Scientist: The target is the carboxypeptidase regulatory-like domain-containing protein from Halomonas elongata: MPRQVDFPEAEYAALEKTGNAALSGRLTLDTASGTVVGGGETISVAPVTTYSAEAAEQALAGRAVERADPRARAYTHTTRTDGNGYFMLRGLPSGNFYVSGSLVDPTSGQRRVIIHEVGLRDGQHREIQLNR

The starting binder is a nanobody, numbered sequentially rather than by an antibody scheme: QVQLQESGGGLVQPGGSLRLSCSASGSNSSFSQMGWYRQALGKQRELVANISSDGFTNYIDSVKGRFTISRDNAKNMVYLQMNSLKPEDTAVYFCNAIPKIRSGSGSRLAYWGQGTQVTVSS

This is the structural model for those sequences.
């Protein structure tokens, strides 16, 4: 899906790319057959902007999203979950973020996207349950 | 549809203060982030400050320590307290709001107000 929101230079210019905050958590999905662990999946942490908000809404609706402008990708932090679904990201700036991951629901065969909004304060380590 | 209405702009002397307010009206108005941008004559619009629903704030360096952003989630209001104003703060100030990602069939695009003029002149 093409993006309707152009890259918003003003929003990103005020943001830091790195910092001293950290985020950890576990990726899971609640299904009719129980909780599924998202091992070996990519976790993405991106700042909340008008640009990333459109992408997040499209992804939650199950639509493919056009790859982000390289300037926006410079503000995105990624990692992978371990075999038990745990992840850790350090070096994050303070701010408000979309934290996203996906995993396959084995009961339907569909890949489900999970996105939470998470705030980080300078130097904070937050632990979350990234679930749906 | 969401509508944003700014108020509180005006003419003030250097060193003075102003408080900008912005109300968001419309069905099911829930916002992950609200903020203030400004555009000086002949310049590009720039972020001034934003604030998340959880109260996380971000400011550009030129206003840190002088401006304070706050919001009232219950009233869908965002405020900008501007102290120690300088001539370089002269601009049209725009309110901005980003809907929460769980919004229904509404627009995913940010909403913008029409702007309120702030003029700092002796």
């Amino acid at each position: 899906m093409p993006r309707q929101v152009d890259f918003p230079e003003a929003e990103y210019a005020a943001l830091e790319k790195t910092g001293n905050a950290a985020l950890s958590g576990r990726l899971t999905l609640d299904t009719a057959s129980g909780t599924v662990v998202g091992g070996g999946e990519t976790i993405s942490v991106a700042p909340v902007t008008t640009y990333s908000a459109e992408a997040a809404e499209q992804a939650l609706a199950g639509r493919a999203v056009e790859r982000a402008d390289p300037r926006a990708r410079a503000y995105t932090h990624t990692t992978r979950t371990d075999g038990n679904g745990y992840f850790m990201l350090r070096g994050l700036p303070s701010g408000n973020f979309y934290v996203s991951g996906s995993l396959v629901d084995p009961t339907s065969g569909q890949r489900r996207v999970i996105i939470h909004e998470v705030g980080l304060r300078d130097g904070q380590h937050r632990e979350i349950q990234l679930n749906r | 549809q969401v509508q944003l209405q700014e108020s509180g702009g005006g003419l003030v002397q250097p060193g003075g203060s102003l408080r900008l307010s912005c109300s968001a009206s419309g069905s099911n108005s829930s916002f992950s982030q609200m903020g203030w941008y400004r555009q000086a004559l002949g310049k590009q619009r720039e972020l001034v400050a934003n604030i998340s629903s959880d109260g996380f704030t971000n400011y550009i360096d030129s206003v840190k320590g002088r401006f304070t952003i706050s919001r009232d989630n219950a009233k869908n209001m965002v405020y900008l307290q501007m102290n120690s104003l300088k001539p370089e703060d002269t601009a049209v100030y725009f309110c901005n709001a980003i809907p929460k990602i769980r919004s229904g069939s509404g627009s995913r695009l940010a909403y913008w107000g029409q702007g309120t003029q702030v003029t700092v002149s002796s």

Where does it sit?

Colleague: On a target surface combining helical residues such as A53, E57 and L60, strand residues Y98, I115 and E117, and loop residues A14, V48 and T49. The structures and outcomes here are all computed, with no binding measured. Each variant is compared with the template, the best design so far.

Scientist: In the binder's CDR3, A110 rests on target T50. Would you expect A110S to destabilise the complex?

Colleague: No, predicted stability stays about the same, and so does the template. Serine only grazes T50, so the added hydroxyl seems to offer little.

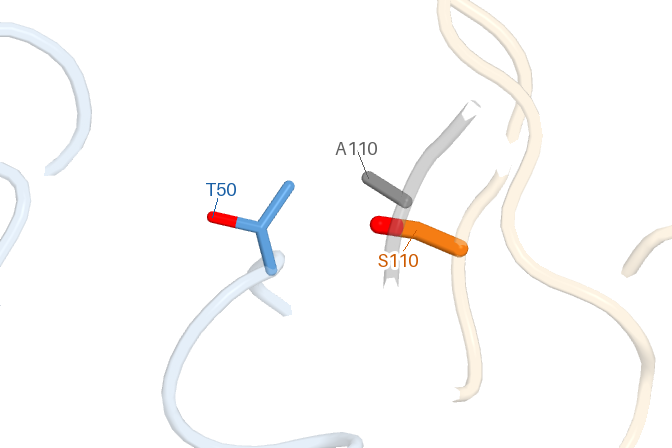
A110S beside target T50, with the old side chain gray, the new one orange and target residues blue. Throughout, dashed lines are the polar contacts of just the one model drawn; some don't hold up in repeat predictions, and the text doesn't count them.

Scientist: Binder S103 has no steady contact. Does S103R improve or spoil binding?

Colleague: Neither, in the prediction. Arginine reaches target R132, but repulsion between like charges may cancel any benefit.

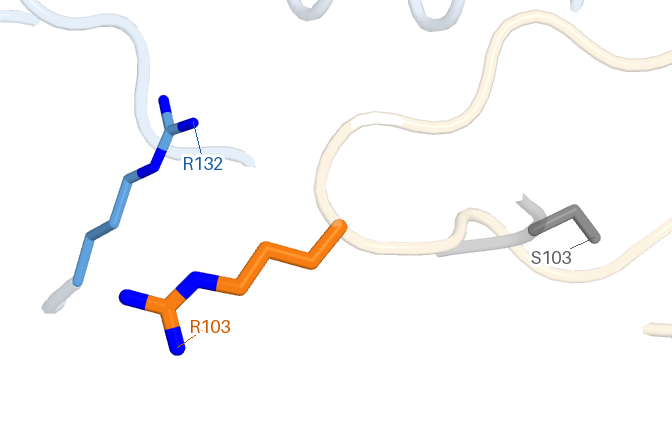
S103R and target R132, with the old binder laid onto the new pose.

Scientist: Binder I101 lies against target E57, L60, Y98 and I115. Does I101F enhance binding?

Colleague: No, it reduces predicted binding. Phenylalanine keeps the last three and trades E57 for A56. The patch is largely hydrophobic, but a rigid ring may fit it less well.

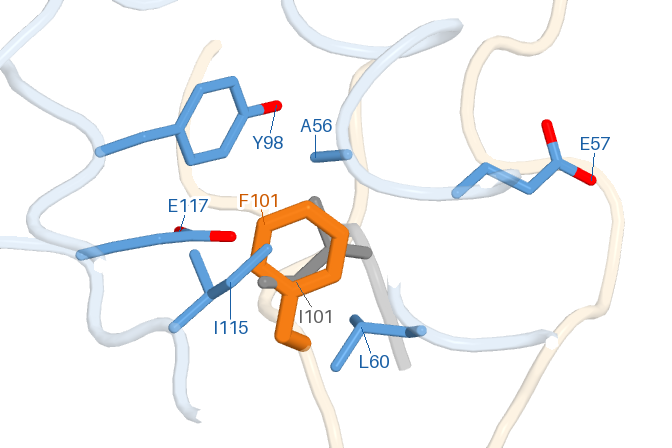
I101F among target A56, E57, L60, Y98, I115 and E117.

Scientist: In CDR2, N58 hydrogen-bonds to the backbone of target A14. Is N58Y a gain-of-affinity mutation?

Colleague: No, predicted affinity falls, and the variant has no reliable pose. A bulky ring may be a poor substitute for the small amide, though that is conjecture.

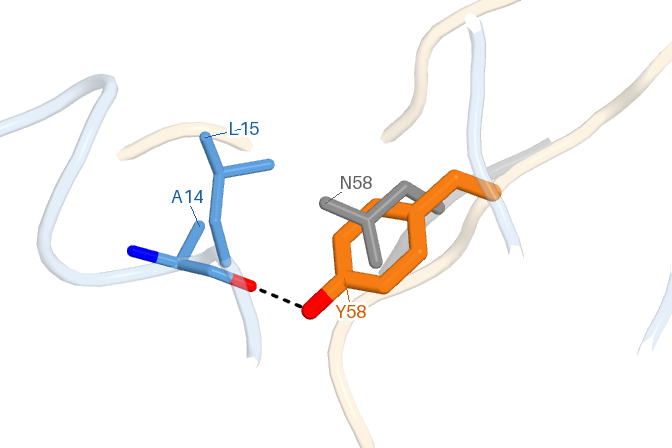
N58Y near target A14 and L15.

Scientist: Binder I101 sits on that hydrophobic patch, and R102's backbone hydrogen-bonds to target E57. Would I101V/R102Y leave binding unaffected?

Colleague: Yes, essentially, as modelled. Valine touches target L60, Y98 and E117, with a backbone hydrogen bond to E117, while tyrosine loses the E57 bond and brushes L60. Gains and losses may balance. We keep the starting template.

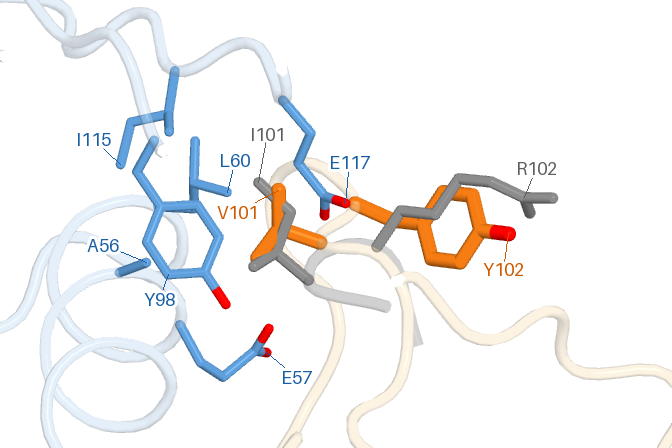
I101V/R102Y with target A56, E57, L60, Y98, I115 and E117.

Scientist: Binder I98 contacts target T49 and T50, while binder K100 skims E57 and E117. Would I98T/K100R destabilise the complex?

Colleague: Yes, severely, according to the prediction, and no dependable pose emerges. Threonine offers less hydrophobic surface, which may matter, but either mutation could be responsible.

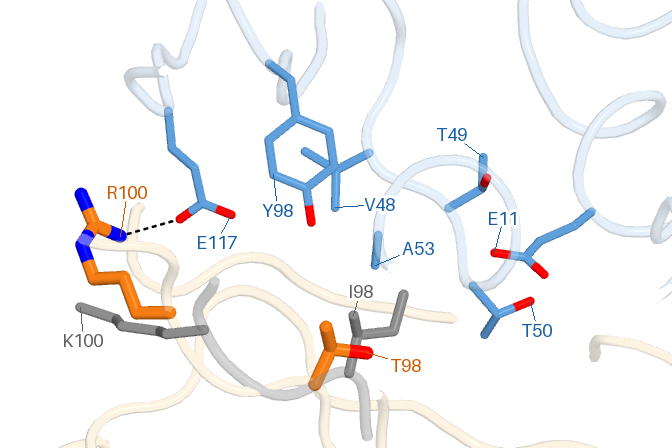
I98T/K100R with target E11, V48, T49, T50, A53, Y98 and E117.

Scientist: Back to the binder's uncommitted S103. Does S103L help or hurt?

Colleague: Its computed binding hardly changes. Leucine meets target R132, while binder Q33, Y37 and L47 lose packing contacts. Charged or not, a side chain reaching R132 seems to bring no net benefit.

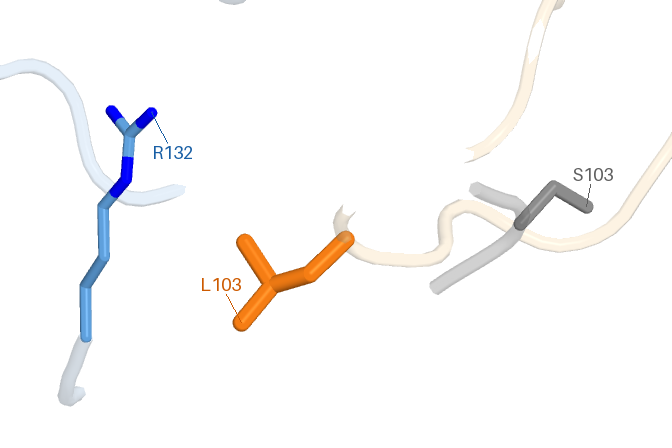
S103L and target R132, with the old binder laid onto the new pose.

Scientist: Binder P99 also lacks a steady contact. Does P99V enhance binding?

Colleague: Yes, predicted binding improves, and this becomes the template. Valine itself hardly touches target E117, but the pose shifts. Binder I98 gains target A53 and binder S32 forms a backbone hydrogen bond with target N96, though some other contacts go. Removing proline's backbone constraint may let CDR3 settle differently.

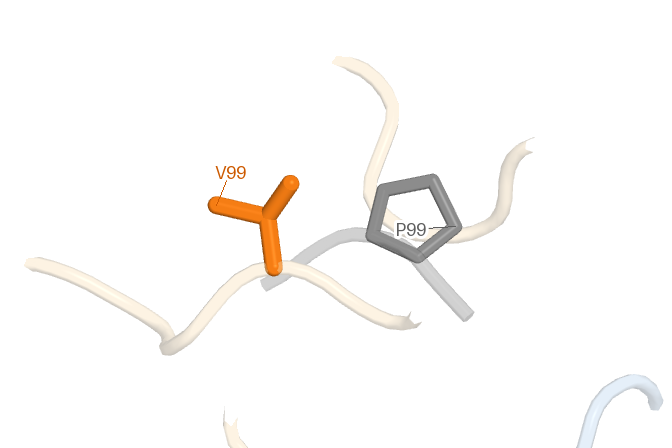
P99V, with no target residue close enough to be drawn.

Scientist: Binder G106 only brushes target E57, L60 and A61. Is G106V a gain-of-affinity mutation?

Colleague: Yes, modelled affinity improves, and V106 joins the template. It packs against target L60, plausibly covering hydrophobic surface that glycine, with no side chain, leaves exposed.

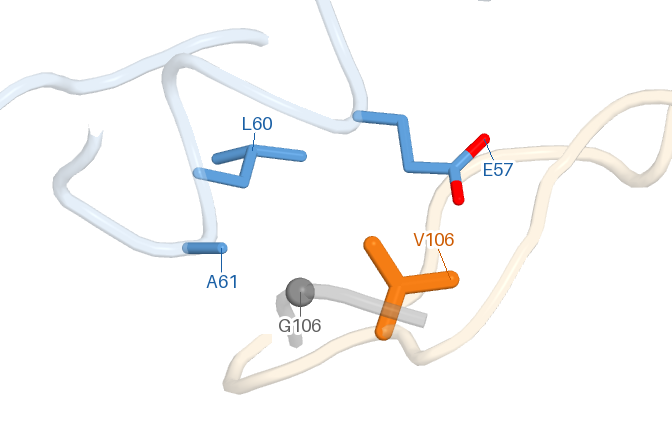
G106V beside target E57, L60 and A61.

Scientist: In CDR1, Q33 now makes only glancing contact with target E11, V48 and T49. Would Q33L leave binding unaffected?

Colleague: No, binding is expected to drop. Leucine finds no steady partner, and binder L47 and F56 lose contact with target A10 and S94, respectively. Glutamine, which hydrogen-bonds to V48's backbone in the starting design, may better suit this partly polar spot.

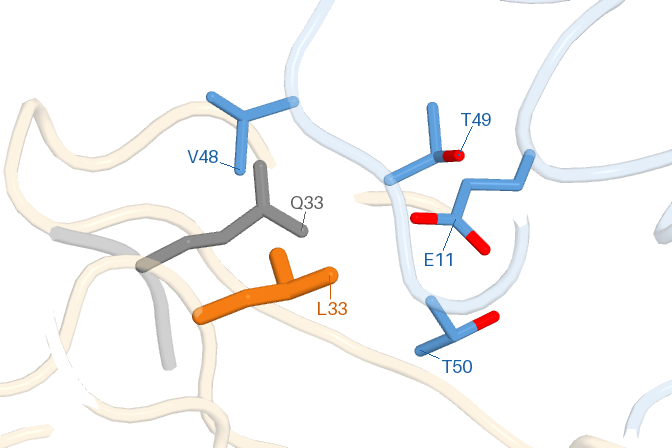
Q33L near target E11, V48, T49 and T50.

Scientist: In this template, binder N58 packs against target A14. Would N58F destabilise the complex?

Colleague: Yes, it is likely destabilised. Phenylalanine still touches A14, so the contacts don't explain the loss. Together with tyrosine's result, it suggests that aromatic rings are unwelcome here.

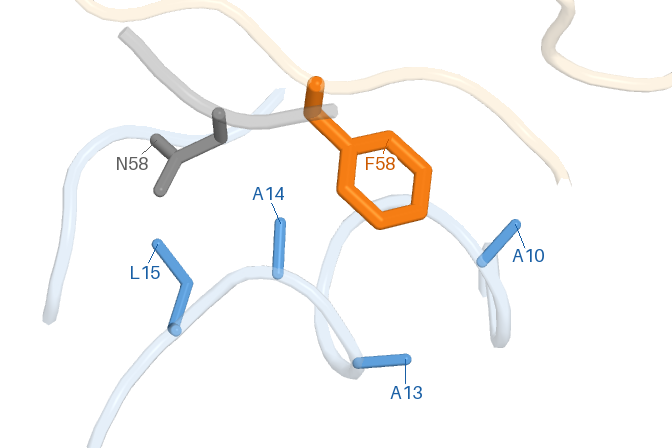
N58F near target A10, A13, A14 and L15.

Scientist: Binder S107 grazes target E57. Does S107E improve or spoil binding?

Colleague: It seems to do neither in the model, so the template stands. Glutamate also stays at the fringe of E57, perhaps too far out for repulsion to matter, although binder V106 loses its L60 contact.

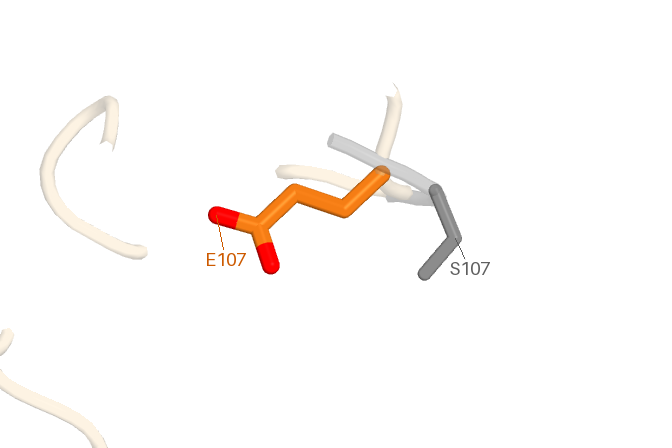
S107E, with no target residue close enough to be drawn.

Scientist: Binder L109 lies along target A53, A56 and E57, with a backbone hydrogen bond to E57. Does L109R enhance binding?

Colleague: No, predicted binding falls sharply. Arginine retains only packing with E57, and binder V106 comes off L60. A nearby opposite charge apparently cannot replace leucine's nonpolar fit against the helix's alanines.

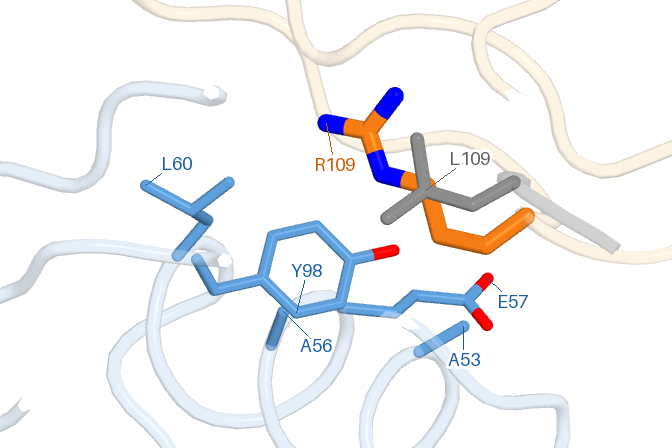
L109R with target A53, A56, E57, L60 and Y98.

Scientist: Binder I98 now covers target V48, T49, T50 and A53, and binder I101 covers target L60, Y98 and I115. Does I98K/I101L raise affinity?

Colleague: No, computed affinity is far lower. Leucine keeps the same partners, but lysine loses T50 and A53, and binder V106 and L109 lose contacts too. A charge in that uncharged patch is the likelier cause, though neither mutation is tested alone.

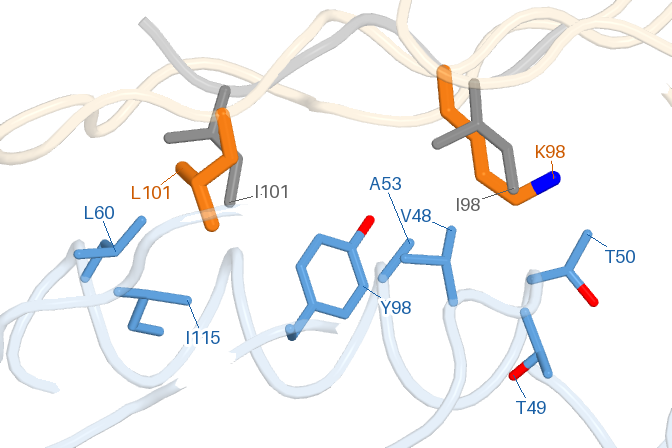
I98K/I101L with target V48, T49, T50, A53, L60, Y98 and I115.

Scientist: With binder I98 on that same patch and S107 at the edge of target E57, would I98F/S107G leave binding unaffected?

Colleague: No, predicted binding rises, and both mutations enter the template. Phenylalanine contacts the same residues as isoleucine, and glycine stays peripheral. Binder A110 regains target T50, while framework Y37 and L47 rearrange around target A10, E11 and A14. The ring may fill the space better, or glycine may ease the loop's shape; the credit can't be divided.

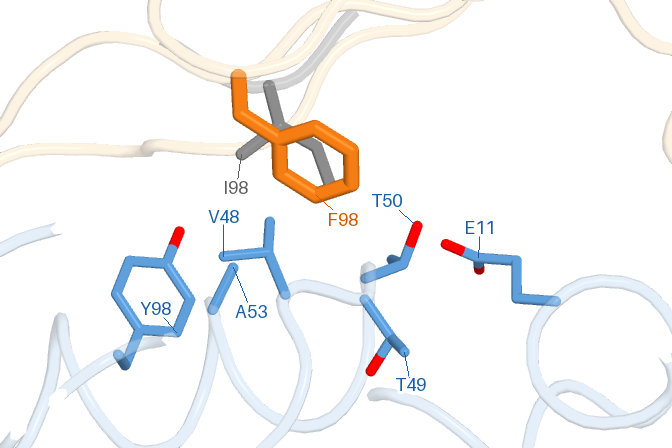
I98F with target E11, V48, T49, T50, A53 and Y98.

Scientist: Binder F98 now spans target V48, T49, T50 and A53. Would F98L destabilise the complex?

Colleague: Yes, the predicted loss is large, with no trustworthy pose. Since isoleucine is workable in earlier templates, side-chain shape probably matters here as well as hydrophobicity.

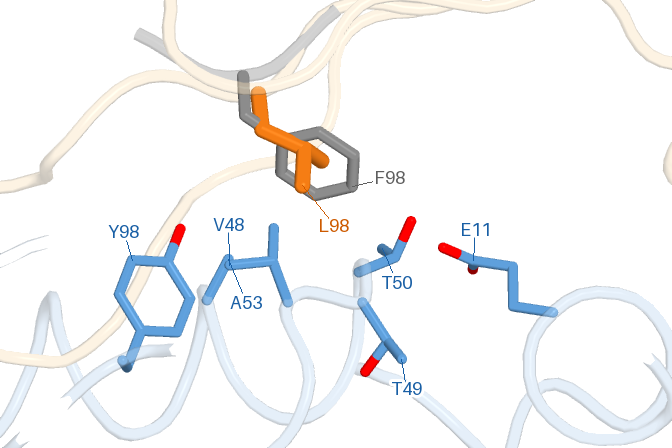
F98L laid onto the earlier design's pose, with target E11, V48, T49, T50, A53 and Y98.

Scientist: Which design comes out best overall?

Colleague: The one carrying I98F/P99V/G106V/S107G, with a confidently modelled interface and far better predicted binding than the start: QVQLQESGGGLVQPGGSLRLSCSASGSNSSFSQMGWYRQALGKQRELVANISSDGFTNYIDSVKGRFTISRDNAKNMVYLQMNSLKPEDTAVYFCNAFVKIRSGSVGRLAYWGQGTQVTVSS

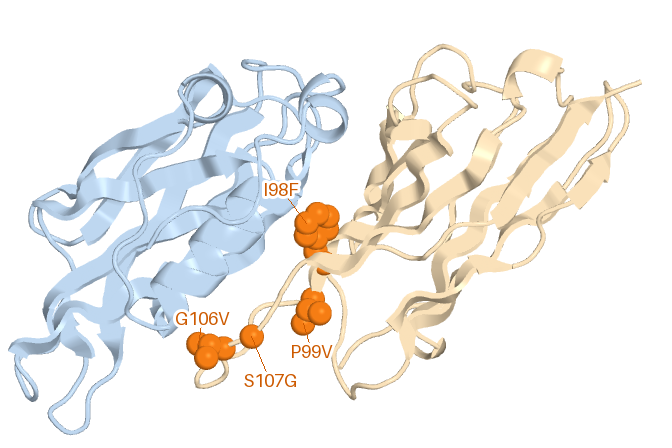
The whole final complex, with the target pale blue, the binder pale orange and side chains differing from the start as orange spheres.

Scientist: So what does this target want from a binder?

Colleague: The predictions favor well-fitted hydrophobic side chains along CDR3. Binder F98 covers target V48, T49, T50 and A53. Binder I101 sits on target L60, Y98 and I115, V106 adds to the cover on L60, and L109 lies against A53 and E57. Backbone hydrogen bonds join I101 to target E117 and L109 to target E57. Valine is preferred to proline at binder position 99, probably for loop shape.

Around that core, binder Y37 and L47 meet target A10, E11 and A14, F56 meets S94 and R121, and A110 and W112 meet T50. Binder positions 103, 107 and 110 tolerate the changes tried.

The predictions argue against arginine at binder position 109, aromatic rings at 58, phenylalanine at 101, and leucine at 33 or 98. Threonine and lysine at 98 are also suspect, though each appears only alongside another mutation.